# Editing a minibinder against a UBC core domain-containing protein

The target is a UBC core domain-containing protein from Neocallimastigaceae.

Target sequence: MSNLCISRLIEERNQLKRDSIPGFKVGPLKTPDGNYDILNWEAYIPGSRGTSWDGGIFKLNLKFSKDYPLKPPRCTFNPPVFHPNVYLSGDVCLSILNEYEDWKPSISIRDILIGIQCLLNEPNLDSPAQHAAYILCQQDRMEYEKKLMIQARVIYIYIYIYI

Starting minibinder sequence: MKKISPKEQIKIMELVQELLIIILQIKKGDEKAEKLAKLFVKLLRYLAEFMPDDVFDKWLEKLIKIAEKKRRKQ

None of these binders has been made or tested, so every structure and binding effect below is a prediction.

## 1. L24F and L60F

The variant carrying L24F in binder helix 1 and L60F in helix 3 ranks lower than the starting design. Both edits replace leucine with a larger aromatic side chain. Neither design has a reliable placement on the target, so contacts cannot explain the drop. The start remains the current lead.

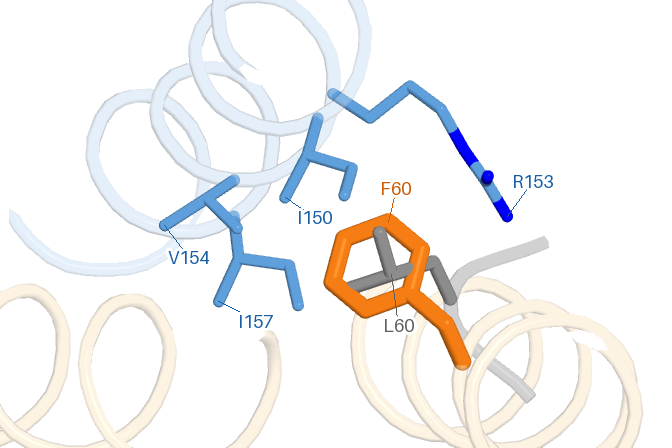
L60F near target I150, R153, V154 and I157, with the old side chain gray, the new one orange and target residues blue. Only one of the repeated predictions is pictured each time, with dashes for its possible hydrogen bonds; some don't hold up in repeat predictions, and the text doesn't count them.

## 2. K38Y and E61D

K38Y in helix 2 and E61D in helix 3 are together predicted to be tolerated, ranking about level with the current lead. One exchanges a positive charge for a ring, and the other shortens an acid. The binding position stays uncertain, and neither edit is kept.

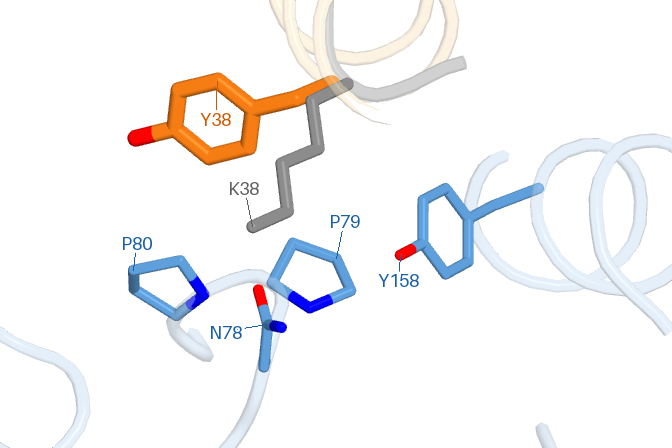
K38Y with target N78, P79, P80 and Y158.

## 3. L20W and A48L

With L20W in helix 1 and A48L in helix 2, predicted affinity decreases. Both add hydrophobic bulk, which generally helps only where there is space to fill. No dependable interface emerges, and the pair is dropped.

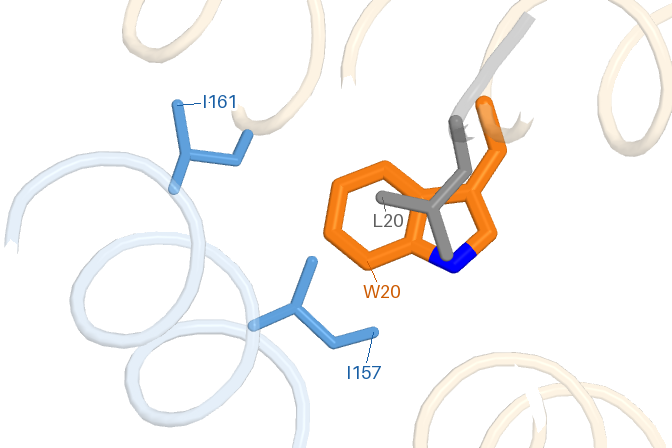
L20W beside target I157 and I161.

## 4. K28I and R71K

The predicted effect of K28I and R71K is negative. The first removes a charge from a binder loop, while the second keeps the charge in helix 3. With the docking unresolved, the cause is unclear, and the current lead stands.

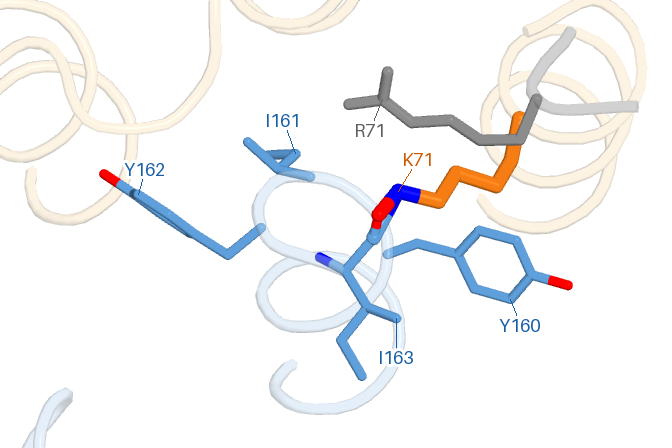
R71K with target Y160, I161, Y162 and I163.

## 5. D53E and E61F

Combining D53E and E61F in helix 3 is predicted to be damaging. One acid lengthens and another gives way to an aromatic ring, but there are no trustworthy contacts to compare. Both edits are discarded.

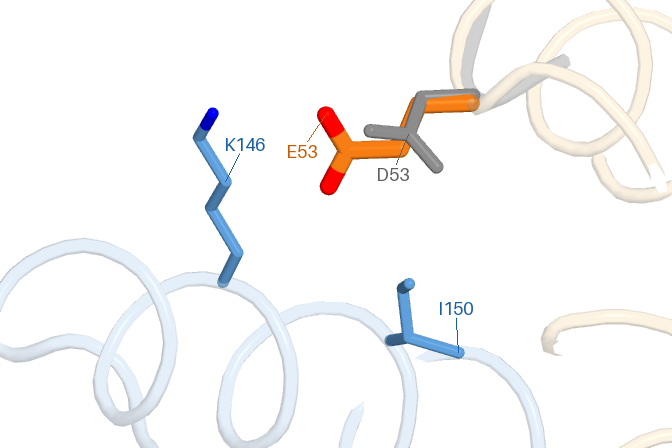
D53E near target K146 and I150.

## 6. L24F, K28Y, E34N and V41E

This variant, with L24F, K28Y, E34N and V41E, ranks lower. Helix 1 and the following loop gain rings, while helix 2 loses one acid and gains another in place of a valine. The binder still has no settled position, and nothing carries forward.

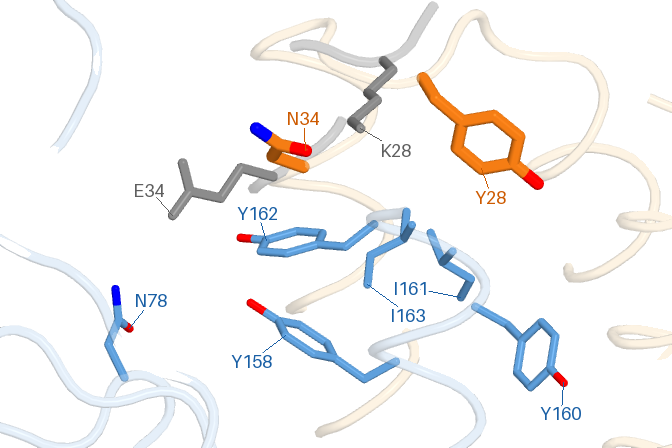
E34N and K28Y with target N78, Y158, Y160, I161, Y162 and I163.

## 7. E34Y, V41L, D53N and E68M

Predicted affinity decreases with E34Y and V41L in helix 2 plus D53N and E68M in helix 3. The set removes three negative charges and makes the binder more hydrophobic without defining an interface. It is not kept.

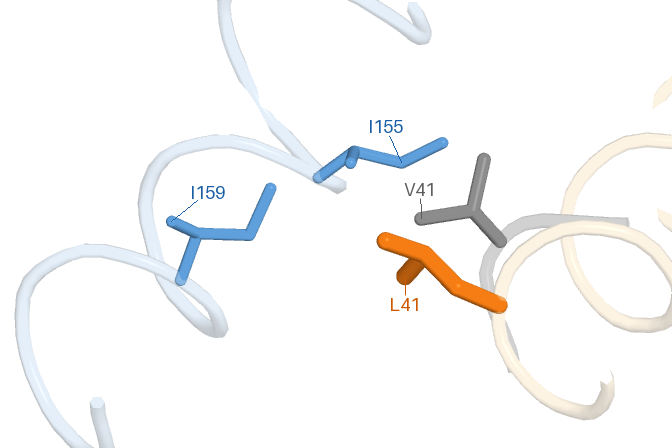
V41L with target I155 and I159, the old binder superimposed on the new pose.

## 8. E49W and R71M

E49W in helix 2 and R71M in helix 3 have a negative predicted effect. Both trade charge for a hydrophobic side chain. The placement remains too uncertain to explain the result, and the start is still the current lead.

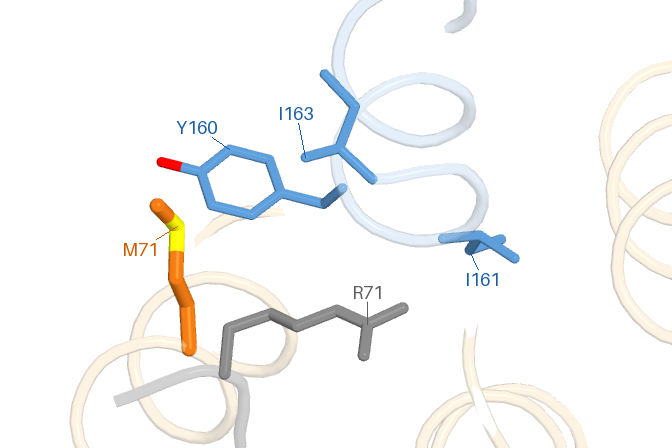
R71M beside target Y160, I161 and I163.

## 9. A37I and V41M

The helix 2 edits A37I and V41M leave predicted affinity about unchanged. They enlarge hydrophobic residues one turn apart, yet no convincing binding mode appears. Neither is adopted.

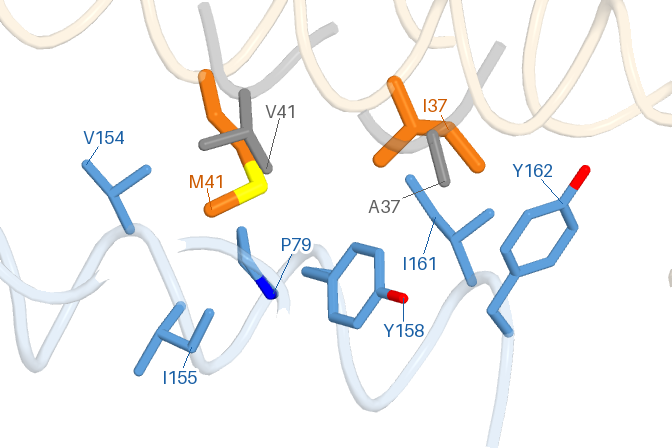
V41M and A37I with target P79, V154, I155, Y158, I161 and Y162.

## 10. R45Y and R71K

With R45Y in helix 2 and R71K in helix 3, predicted affinity increases sharply. The binder now has a well-defined position along the target's C-terminal helix. Binder Y45 lies against target I150, Q151 and V154, and binder K71 rests against target Y160.

A tyrosine ring plausibly covers this largely hydrophobic patch better than a charged arginine, while lysine can lay its carbon chain along an aromatic ring. R71K did not help alongside K28I in variant 4, which hints that Y45 matters, but neither edit is tried alone. This variant becomes the current lead.

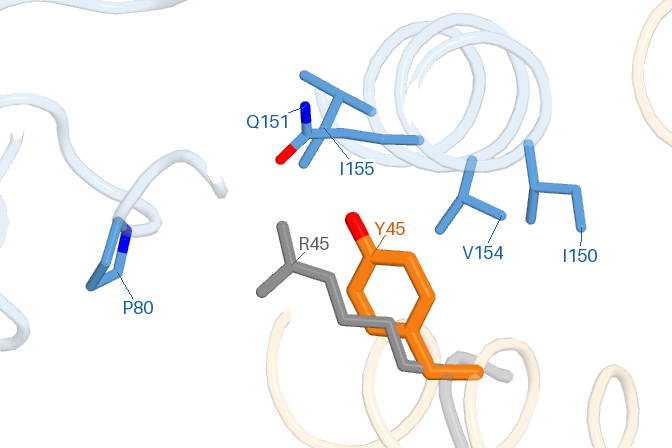
R45Y with target P80, I150, Q151, V154 and I155.

## 11. L44M and E61Q

L44M and E61Q are together predicted to be severely damaging. In helix 2, M44 touches target V154 just as L44 did. In helix 3, E61 only grazed target R153, and neutral Q61 keeps no lasting contact. Binder L63 also loses target I157.

Removing an acid near an arginine may cost electrostatic attraction, and methionine may fit less snugly than leucine, but these modest contact changes do not fully explain so large a fall. Both edits are dropped.

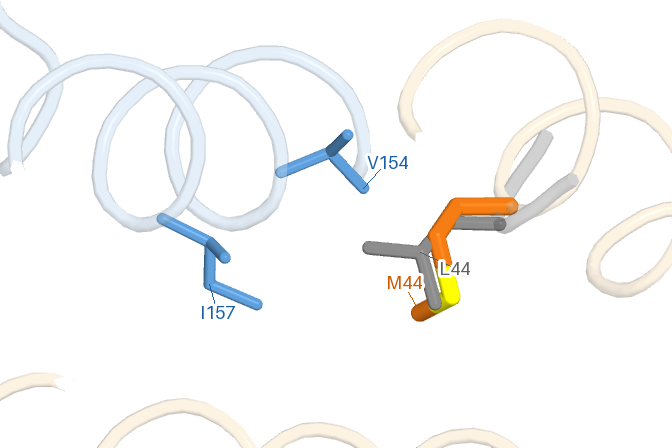
L44M beside target V154 and I157.

## 12. D57I and E61D

The helix 3 pair D57I and E61D is predicted to be advantageous. Binder D57 formed a salt bridge with target R153, whereas I57 nestles against target M149, I150 and R153. The shorter acid D61 takes over the salt bridge, turning a glancing contact into a close one.

The pair appears to add hydrophobic burial while still giving the arginine a charged partner. Elsewhere, binder F56 and D53 gain contact with target I150, and A48 loses it. D53 also gives up its salt bridge with target K146 and sits near the like-charged target E143. Despite these possible costs, both edits enter the current lead.

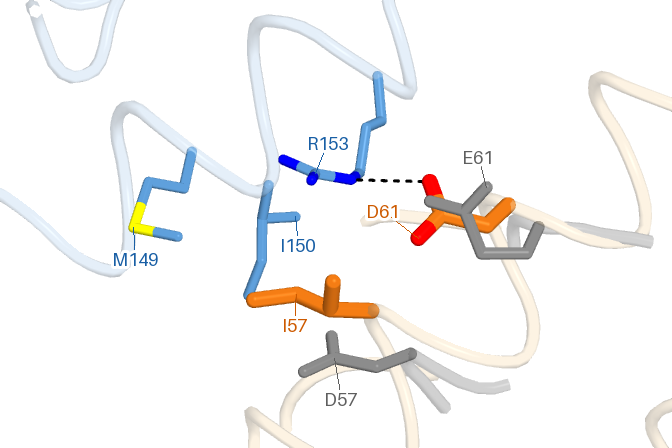
D57I and E61D with target M149, I150 and R153.

## 13. K2N, V41M, K42M and W59F

The variant with K2N, V41M, K42M and W59F ranks higher. In helix 2, V41 touched target V154 and Y158, and the longer M41 keeps both while reaching target loop residue P79. Positions 2, 42 and 59 make no persistent target contact before or after. Binder A33 and A37 gain target Y162, while K28 loses target I163 and D53 loses target I150.

Methionine's reach is a plausible contributor, though the other edits could act through the binder's fold. V41M brought no gain with A37I in variant 9, so any benefit probably depends on context. All four edits carry forward into the new current lead.

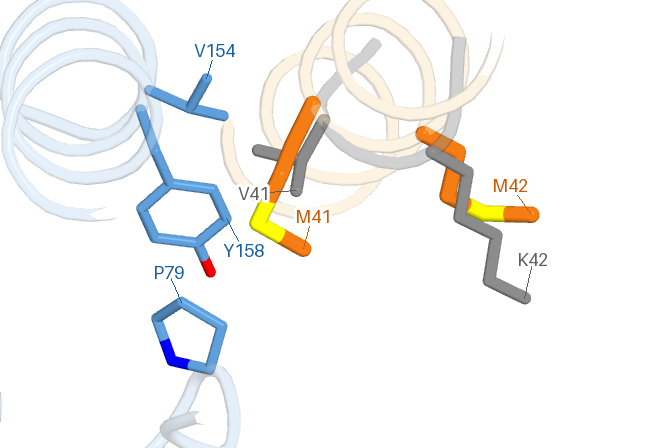
V41M and K42M with target P79, V154 and Y158.

## 14. L24V and D30N

Predicted affinity decreases with L24V and D30N. Binder L24, in helix 1, touched target I161, and valine seems too short to do so. Position 30, in helix 2, stays clear of the target either way. Binder E34 also loses its hydrogen bond to target N78, and A37 loses target Y162, suggesting that this end of the interface loosens. The current lead is unchanged.

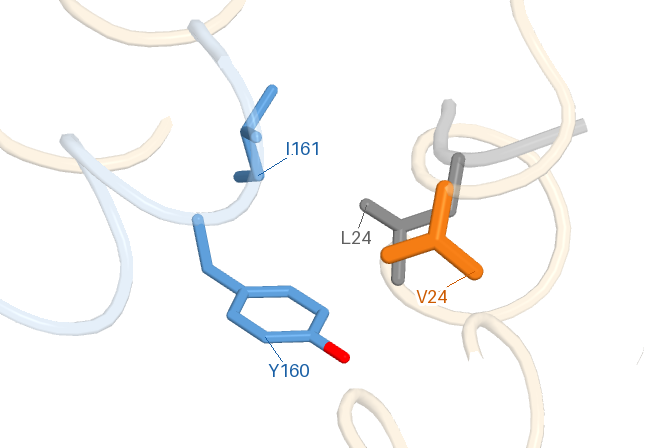
L24V near target Y160 and I161.

## 15. L20A and F40T

The predicted effect of L20A and F40T is strongly negative. Binder L20 in helix 1 contacted target I161, and F40 in helix 2 covered target I157 and I161. A20 instead makes a backbone hydrogen bond to target Y162, while T40 has no stable contact.

The surroundings rearrange: binder I23 moves from target I161 to Y162, A48 gains target I150, and A67 gains target I161. Binder A33 loses target Y162, and E34 loses its bond to target N78. The new contacts apparently cannot replace the hydrophobic cover over the isoleucines, and the pair is rejected.

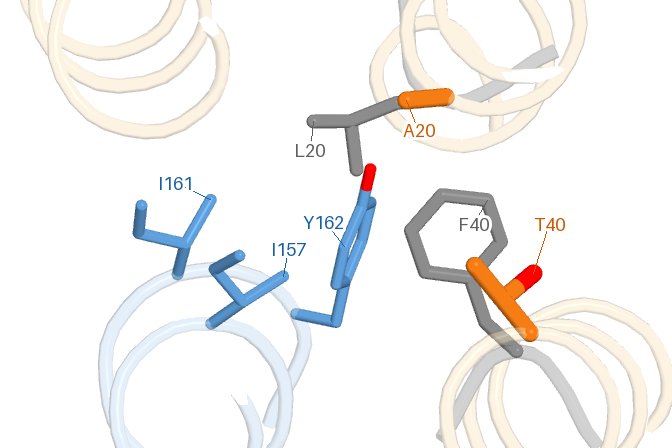
L20A and F40T with target I157, I161 and Y162.

## 16. L36I and F40I

L36I and F40I, both in helix 2, are predicted to be damaging. Position 36 loses its faint contact with target I161. Unlike F40, I40 misses target I157 and only brushes I161. Together with variant 15, this suggests that position 40 needs size as well as hydrophobicity.

Binder K28 gains contact and a backbone hydrogen bond with target I163, and D53 regains target I150. However, binder A33, E34 and Y45 lose their links to target Y162, N78 and Q151, respectively. Neither edit is kept.

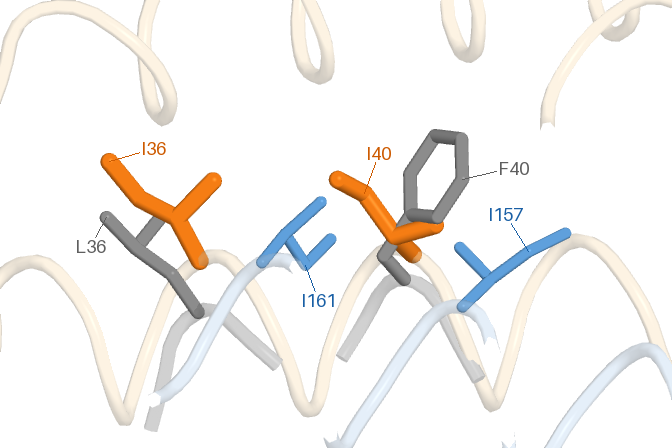
F40I and L36I beside target I157 and I161.

## 17. I23F, L44Y, L63T and K71M

Together, I23F, L44Y, L63T and K71M rank lower than the current lead. In helix 1, F23 loses the contact I23 made with target I161. Y44 retains target V154 and I157, and T63 retains I157. M71 still lies against target Y160 but lacks the amino group with which K71 hydrogen-bonded to the backbone of target Y160 and I163.

Binder L20 gains target I157 and L36 gains target I161, while F40 loses target I157 and L60 loses target I150. Lost hydrogen bonds and a poorer hydrophobic fit may both contribute. The set is discarded.

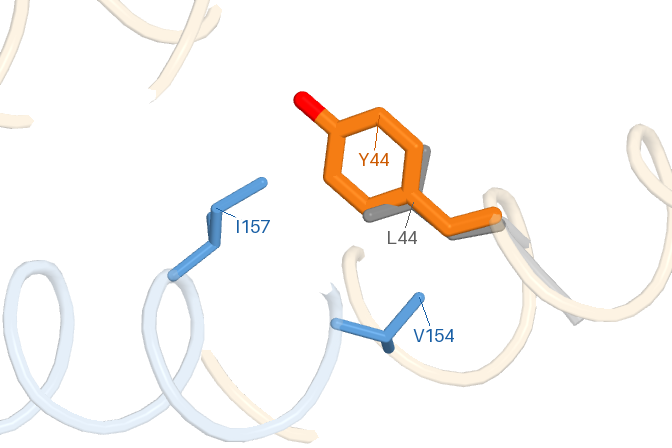
L44Y with target V154 and I157.

## 18. A33F and L63M

Predicted affinity decreases steeply with A33F and L63M. In helix 2, A33 sat against target Y162, whereas F33 meets I161. In helix 3, M63 keeps leucine's contact with target I157. Binder A48 gains target I150, but A37 loses target I161 and Y162, and E34 loses its bond to target N78.

The ring may wedge apart surfaces that alanine lets approach closely, although L63M could share the blame. The current lead stands.

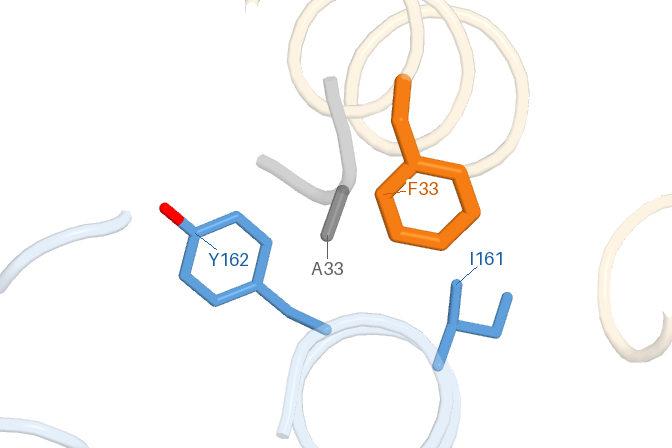
A33F beside target I161 and Y162.

## 19. E34K, K38G, L60F and D61S

The variant with E34K, K38G, L60F and D61S ranks far lower, and its placement on the target becomes unreliable. In the current lead, binder E34 hydrogen-bonds to target N78 and touches Y162, and K38 lies along target Y158. Binder L60 fits among target I150, R153 and V154, while D61 forms the salt bridge with R153.

The edits reverse a charge, put flexible glycine into a helix, enlarge a well-surrounded residue and remove the arginine's partner. Any of these could contribute, and none is kept.

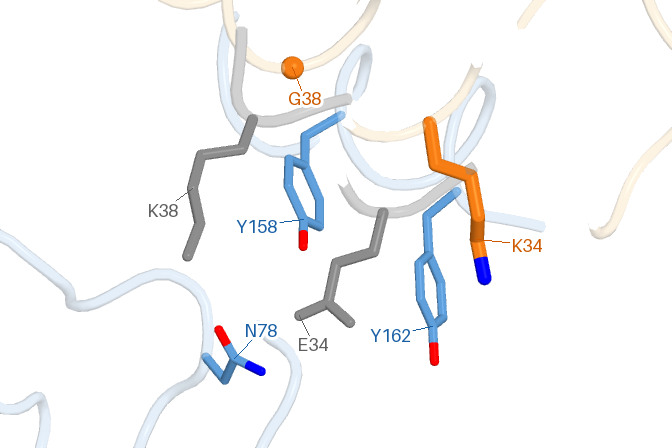
E34K and K38G with target N78, Y158 and Y162, the variant superimposed on the earlier design's pose.

## What this target wants from a binder

The best design is variant 13, which ranks far higher than the start and has a confidently predicted interface. It carries K2N, V41M, K42M, R45Y, D57I, W59F, E61D and R71K.

Final sequence: MNKISPKEQIKIMELVQELLIIILQIKKGDEKAEKLAKLFMMLLYYLAEFMPDDVFIKFLDKLIKIAEKKKRKQ

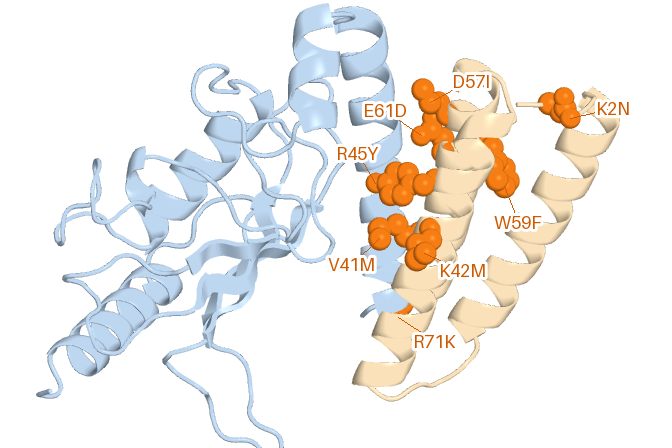
The final complex, with the target pale blue, the binder pale orange and side chains that differ from the start as orange spheres.

The predictions favor a fitted hydrophobic face along the target's C-terminal helix. Binder Y45, F56, I57 and L60 cover the region from target M149 to V154, with M41 extending to target P79 and Y158. Binder L44, L63 and I64 meet target I157, a large ring at 40 spans target I157 and I161, and aliphatic L20, I23 and L24 gather around I161. Small alanines at 33 and 37 appear to leave room for target Y162.

Polar partners complete the modelled interface: an acid at binder position 61 for target R153, E34 for target N78, E68 for target Y156, and lysine at 71 for the backbone of target Y160 and I163.

Since the edits come in groups, individual preferences remain inferences. The predictions argue against shrinking binder positions 20, 24 or 40, adding bulk at 23, 33 or 60, replacing L44 with methionine or tyrosine, and removing the charge at 61 or 71. They favor hydrophobic side chains sized to each site, with the polar partners left in place.